# Fitting a minibinder to a Planctomycetota four helix bundle protein

Target, a four helix bundle protein from a Planctomycetota bacterium: MPLASFKELIVWQRARVVVVQVYRLASIGRISRDLGFRSQIQRAAVSVMANIAEGAERDNFREFAYLLRVAKASAGELRSHLILAGDLGFCHQEDIERLEDDLVQISSMLTALIKRQVERSAYTRKA

Starting minibinder, 63 residues: SEEELFRKLLKLHNKYFNTGEITEEELKEARRLYDEFSKMSGNGDLIAEIKAWIEIVERRFKQ

Computed backbone of the complex, before any changes:
Amino acid sequence: MPLASFKELIVWQRARVVVVQVYRLASIGRISRDLGFRSQIQRAAVSVMANIAEGAERDNFREFAYLLRVAKASAGELRSHLILAGDLGFCHQEDIERLEDDLVQISSMLTALIKRQVERSAYTRKA
Amino acid sequence: SEEELFRKLLKLHNKYFNTGEITEEELKEARRLYDEFSKMSGNGDLIAEIKAWIEIVERRFKQ
């Protein structure tokens, strides 16, 4: 089957939920008043979602894997920002832990997708 | 149908994603649905995603 619409990818759907949650966190309390931090955390979150979608649209296994890797890196960046938010007292620890767990799951699913695209790329090249 | 299998899998996935809770019966059902979905579906990307998710949940369930 050719690459499906990015909307059908479970990892994209989960990334979408995380982006909404990050924007909600960023709209209240100390994060809302720290414009630099807010901008960075929102950008990292959107980057996860956007790079999955862009990768799925490339119709090329190697390019899809590359953009999935960028999405995974952005998920790692977002996790780092969330840890800092917790350290600075910007968020309740429960909110941090929930988002962290979501991002670990997203990262694992991205890893599985990346491996698949790499395998598809290698098989196609040898054929 | 493939669409119905996927819909049921996604429902279990979303429940776990939203609540962190899954019963042993639900996990067995997810594995059963995945096994059938993977044989029927031509969508290898979805198969890989669902497999990764089930493996995470199964690992956590044993803990």

The site on the target combines hydrophobic residues, including L9, I10, V11, V17, M109 and L113, with charged ones, including R14, D101, R116 and R120. The starting binder meets it with helices 1 and 3. All structures and binding outcomes described here come from computation, not from measurement.

Mutations always refer to the binder. Each mutant is built from the current lead, initially the starting design, and compared with it.

## Helix 1 side chains and the acids of helix 3

What happens with L10D/F17V/G42S, which alters helix 1 and a loop?

Prediction: The mutant scores far below the starting design and has no reliable pose. Binder F17 originally rests against target R14, V17 and D102, a span that valine is probably too short to cover. L10D also puts a charge near the hydrophobic target I10, while binder G42 has no stable contact to lose.

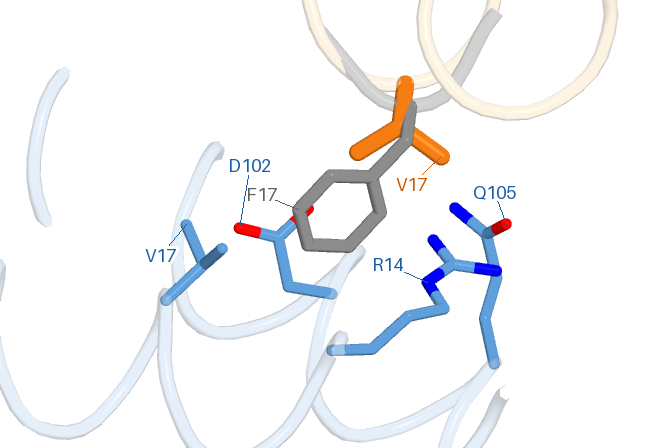
F17V overlaid on the earlier pose, with the old side chain gray, the new one orange, and target R14, V17, D102 and Q105 blue. Dashes in these pictures mark polar contacts in a single prediction; the text counts only contacts that most of the models share.

How does L10W/D45Y/E49D compare?

Prediction: It ranks far worse, and its placement is uncertain. In the lead, binder D45 forms salt bridges with target R116 and R120, which tyrosine cannot replace. Binder E49 hydrogen-bonds to the backbone of target I10 and V11. Losing the charge at 45 is a plausible cause, but the shorter acid and bulky tryptophan may contribute.

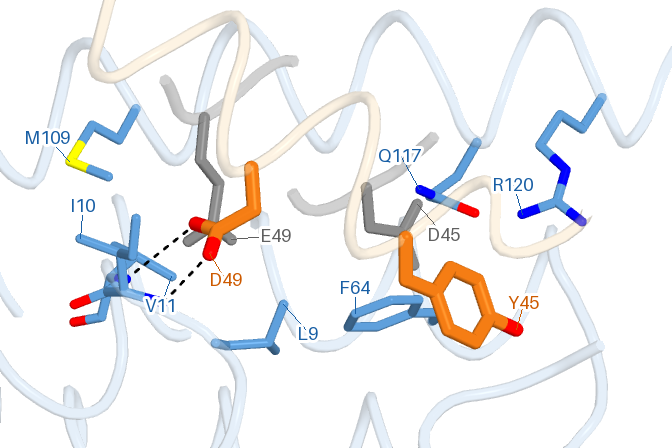
D45Y and E49D, with target L9, I10, V11, F64, M109, Q117 and R120.

What is the effect of L10A/F17L/D45N?

Prediction: The combination is predicted to be deleterious, with no dependable pose. Asparagine keeps the shape of binder D45 but lacks the charge that complements the target arginines. The other mutations shrink helix 1 side chains, possibly leaving target I10 and V17 less covered.

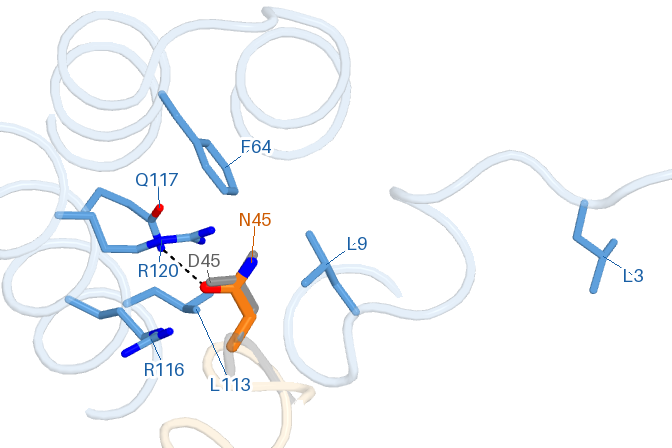
D45N, with target L3, L9, F64, L113, R116, Q117 and R120.

What does L10M do on its own?

Prediction: It is predicted to stabilize the complex, and this mutant becomes the current lead. Leucine only grazes target I10 and Q13, whereas methionine settles against target I10. Its longer, unbranched side chain probably reaches this hydrophobic surface more easily.

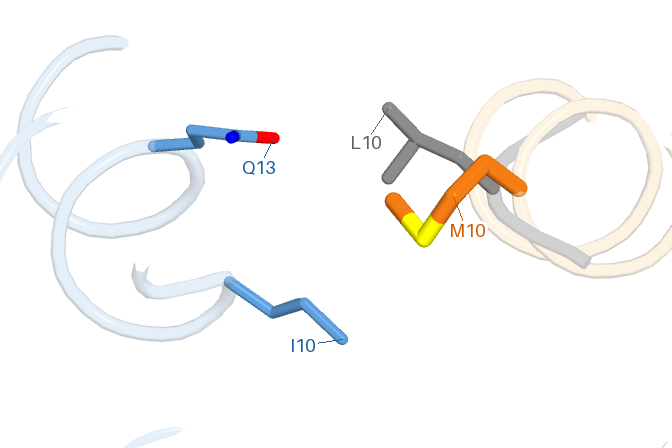
L10M, with target I10 and Q13.

## The surface around target R14, Q105 and R116

With M10 in place, how does H13L/F17M/L46I/W53Y fare?

Prediction: It scores below the current lead. Binder H13 lies against target I10 and R14, but L13 makes no lasting contact. M17 keeps target R14 and trades target V17 and D102 for Q105. On helix 3, I46 adds target L9, and Y53 exchanges a hydrogen bond to target Q105 for packing against target R14 and M109. The helix 1 losses may outweigh these gains.

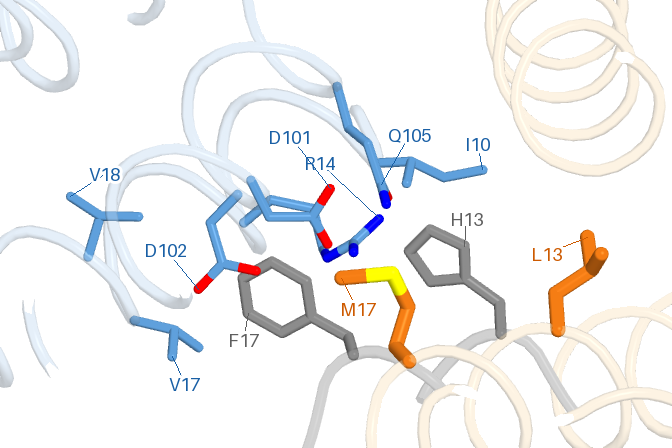
F17M and H13L, with target I10, R14, V17, V18, D101, D102 and Q105.

Where does F17I/G44S/E49F/I56K rank?

Prediction: It ranks far worse, without a trustworthy pose. A phenylalanine side chain cannot accept the backbone hydrogen bonds that binder E49 receives from target I10 and V11. The mutant also loses the ring at 17 and puts a charge where binder I56 meets target Q105 and S108. Any of these could matter; binder G44 only brushes target R116.

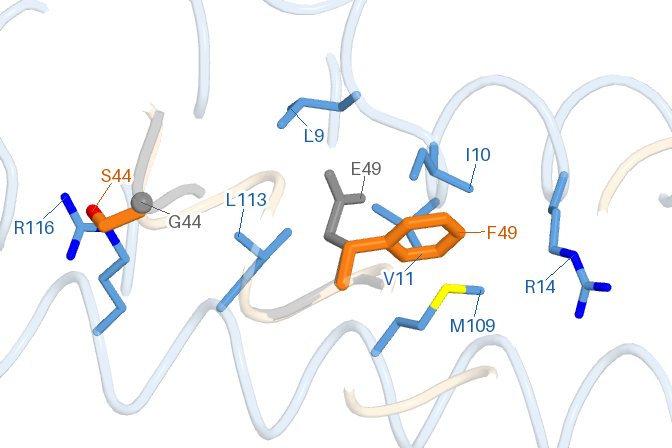
E49F and G44S overlaid on the earlier pose, with target L9, I10, V11, R14, M109, L113 and R116.

What follows from D45A/W53F/I56V, all on helix 3?

Prediction: The set is predicted to destabilize the complex greatly, and no clear pose emerges. Alanine cannot form the salt bridges of binder D45 or its hydrogen bond to target Q117. Phenylalanine lacks the ring NH that binder W53 offers target Q105, and valine shortens the side chain at 56. The losses may add up.

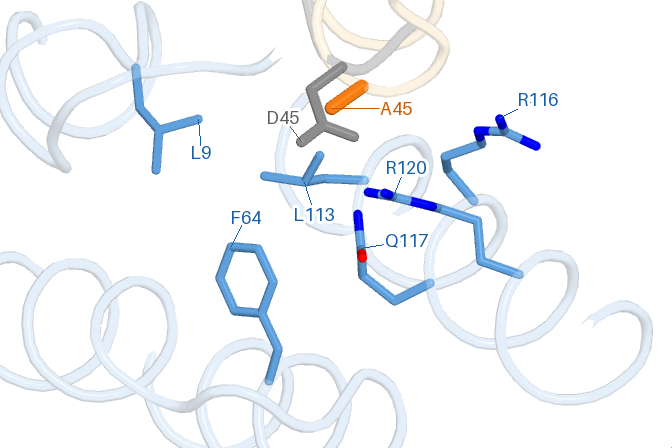
D45A, with target L9, F64, L113, R116, Q117 and R120.

How does the complex respond to Y16W/F17L/L46F/R60K?

Prediction: This mutant scores far below the lead, and its contacts cannot be assigned reliably. Leucine removes the flat ring lying against target R14, while tryptophan adds bulk next door, near target Q105. Lysine keeps the charge of binder R60 but may pair differently with target D101. The effect of L46F, beside target I10, cannot be separated out.

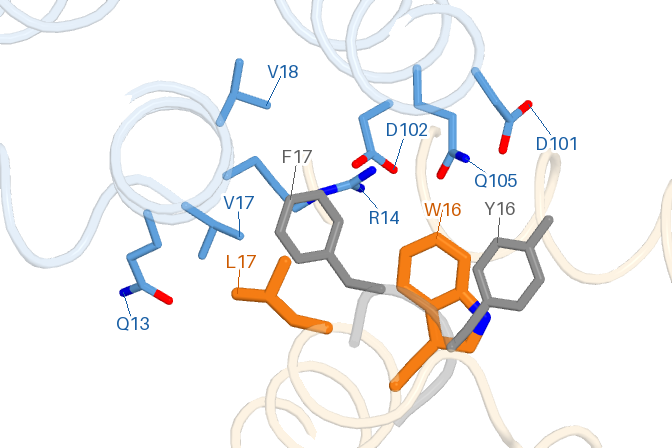
F17L and Y16W, with target Q13, R14, V17, V18, D101, D102 and Q105.

## Around target I10 and V11

Is H13Q/F17W/E49N/R60K beneficial, neutral or deleterious?

Prediction: It is predicted to be strongly deleterious, leaving the pose unresolved. Asparagine is shorter than binder E49 and uncharged, so it may hold the backbone of target I10 and V11 less well. Tryptophan keeps position 17 aromatic but may not fit, and the binder's other contacts at 13 and 60 could also suffer.

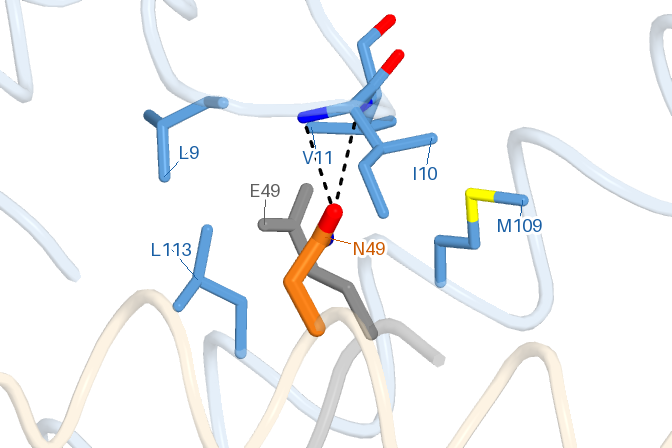
E49N, with target L9, I10, V11, M109 and L113.

What about H13L/F17M/E21K/E49D?

Prediction: It ranks far worse and has no convincing pose. Both binder residues that cover target R14 change while the acid at 49 shortens, which may disturb the contacts of both helices together. E21K reverses a loop charge that has no regular partner on the target.

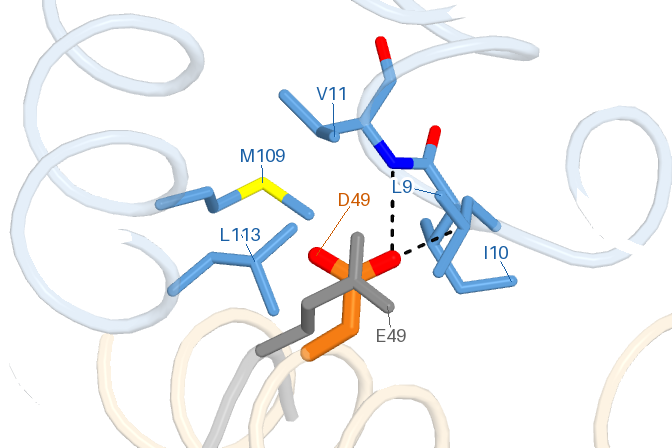
E49D, with target L9, I10, V11, M109 and L113.

How do the two glutamates of M10E/D45E fare?

Prediction: The mutant scores far below the lead, with its position on the target in doubt. M10E replaces a hydrophobic partner of target I10 with a charge that is costly to bury. D45E preserves charge, but its extra length may misalign the salt bridges to target R116 and R120.

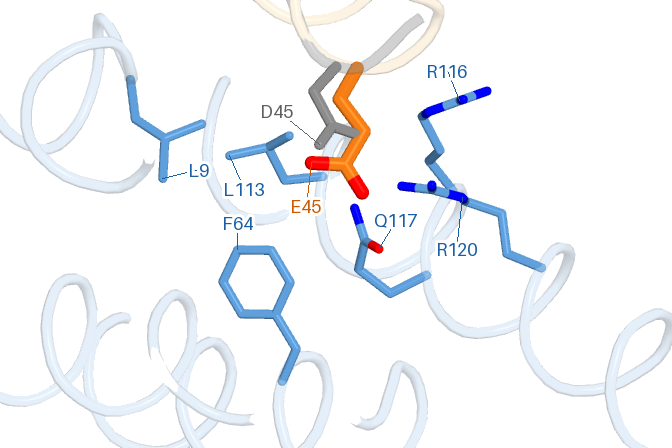
D45E overlaid on the earlier pose, with target L9, F64, L113, R116, Q117 and R120.

What is the result of F6Y/L46F?

Prediction: The pair scores above the current lead and is carried forward. Binder position 46 touches target I10 both before and after, and position 6 has no persistent contact in either form. The larger ring at 46 may fill space better, but the contacts do not explain the gain.

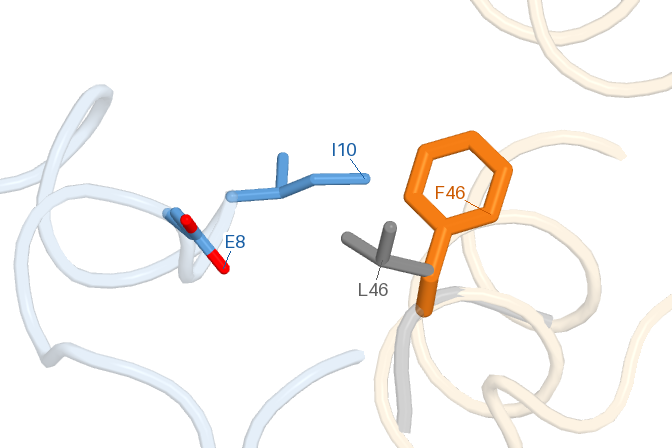
L46F, with target E8 and I10.

On this new background, what does M10L/H13R do?

Prediction: It is predicted to destabilize the complex severely, and no reliable pose is found. M10L undoes the earlier favorable mutation beside target I10. H13R puts a long, positive side chain next to target R14, where repulsion is plausible.

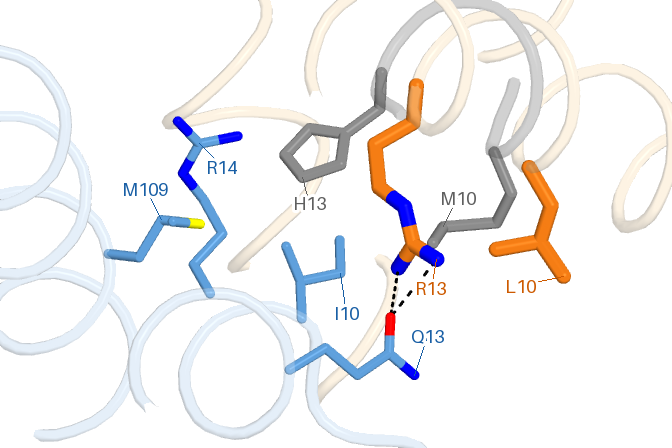
H13R and M10L, with target I10, Q13, R14 and M109.

Where does F17M/S38A/E49D stand?

Prediction: It ranks far worse, and the binder shifts. M17 retains target R14 but loses target V17, D102 and a backbone hydrogen bond to target R98. D49 keeps its bonds to the target backbone but no longer reaches target L113. Binder Y6 gains target L3 and E8, apparently too little to offset packing also lost at binder H13, D45 and F46. Position 38, on helix 2, stays out of steady contact.

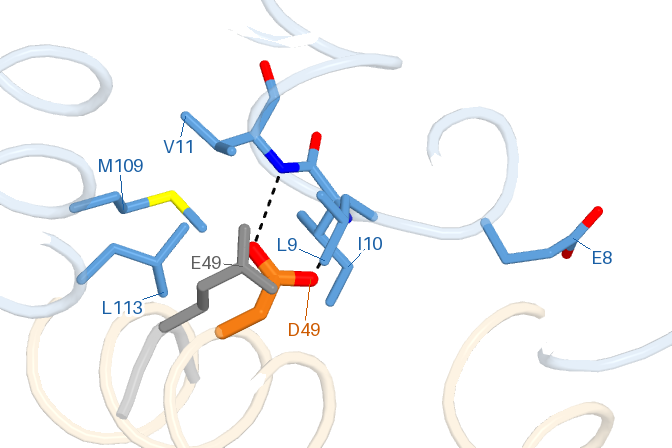
E49D, with target E8, L9, I10, V11, M109 and L113.

## Helix 3 and the target stretch from M109 to R120

How does M10I/G42P/A52V/W53Y compare with the lead?

Prediction: It scores far below, with no well-defined pose. Binder A52 sits against target M109, where valine may be too bulky. Proline could strain the loop near target M1, and isoleucine may lack methionine's reach. W53Y also changes a partner of target Q105, so no single cause can be assigned.

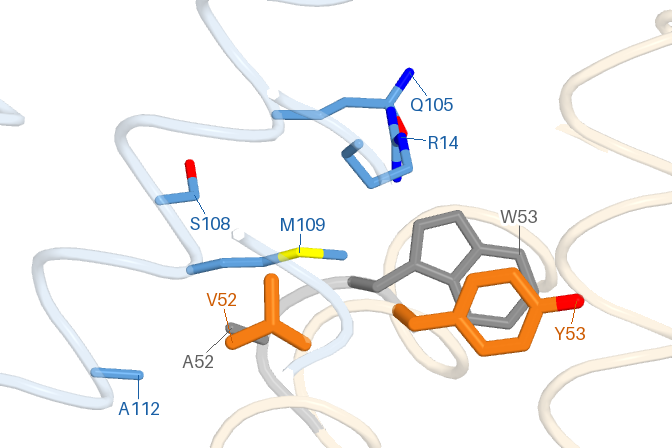
A52V and W53Y, with target R14, Q105, S108, M109 and A112.

What comes of G44E/F46I/E49D?

Prediction: The combination is predicted to be beneficial and becomes the current lead. Where glycine hardly reached target R116, E44 forms a salt bridge with it and lies against target R120. Position 46 moves from target I10 to E8, and D49 keeps the backbone hydrogen bonds while giving up target L113. Binder Y6 and N43 gain hydrogen bonds to the backbone of target E8 and L3, respectively, although binder D45, A48 and I50 lose some packing. E49D also appears in mutants that rank far worse, so its neighbors may accommodate it or compensate for it here.

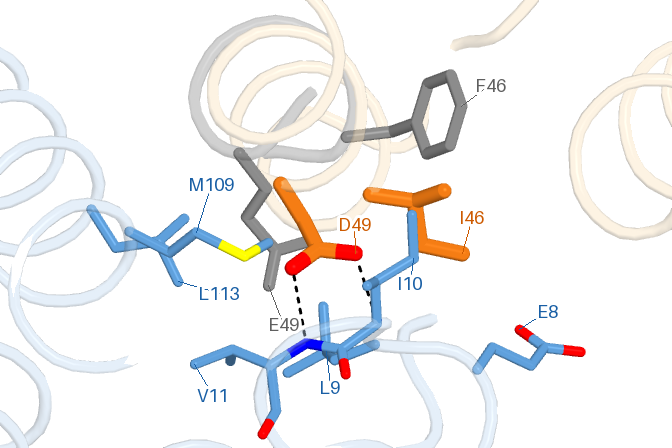
E49D and F46I, with target E8, L9, I10, V11, M109 and L113.

How does L9I/H13L/A48V/W53Y rank?

Prediction: It ranks better, and all four mutations are kept. Binder A48 touches only target R116, whereas V48 also reaches target A112 and L113. This added hydrophobic packing is a likely contributor, though it is not tested alone. Y53 preserves the contacts that tryptophan now makes with target I10 and M109. Binder L13 gives up target R14 and only skims target I10, while binder I9 makes no steady contact.

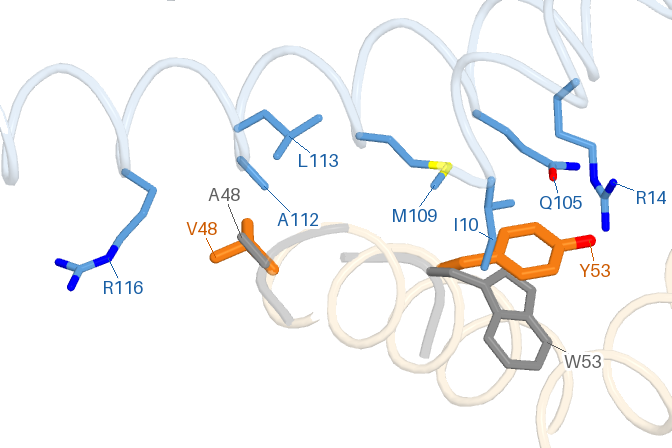
W53Y and A48V, with target I10, R14, Q105, M109, A112, L113 and R116.

## The whole interface

This last mutant is the best overall. It carries F6Y/L9I/L10M/H13L/G44E/L46I/A48V/E49D/W53Y, ranks far better than the start and has a confidently predicted interface.

Final sequence: SEEELYRKIMKLLNKYFNTGEITEEELKEARRLYDEFSKMSGNEDIIVDIKAYIEIVERRFKQ

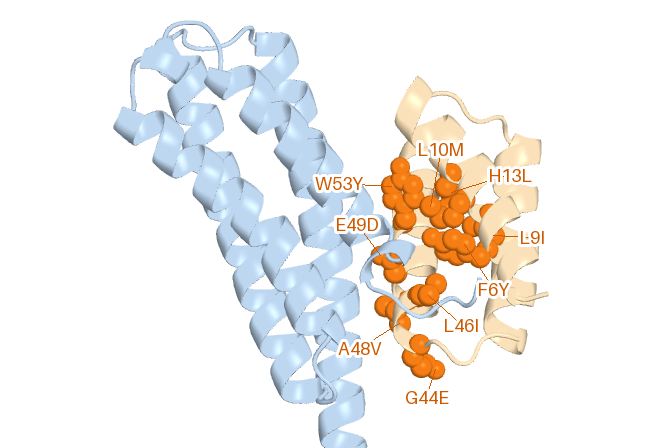
The final complex, with the target pale blue, the binder pale orange and side chains that differ from the start as orange spheres.

The predictions favor acids along binder helix 3: E44 for target R116, D45 for target R120 and Q117, and a carboxylate at 49 for the backbone of target I10 and V11. Glutamate serves at 49, as does aspartate in a suitable background. Farther along, binder R60 pairs with target D101.

They also favor hydrophobic cover, with binder M10, I50 and Y53 around target I10, F17 over target R14 and V17, V48 against target A112 and L113, and A52 and I56 on target M109. Binder Y6 and I46 extend the interface to target L3 and E8.

Only L10M is tested alone, so the cautions are inferences from combinations. Every mutant replacing binder F17 or D45 ranks worse, even when the replacement is similar. The predictions favor keeping both, and avoiding an acid at 10, arginine at 13, an uncharged residue at 49 and extra bulk at 52.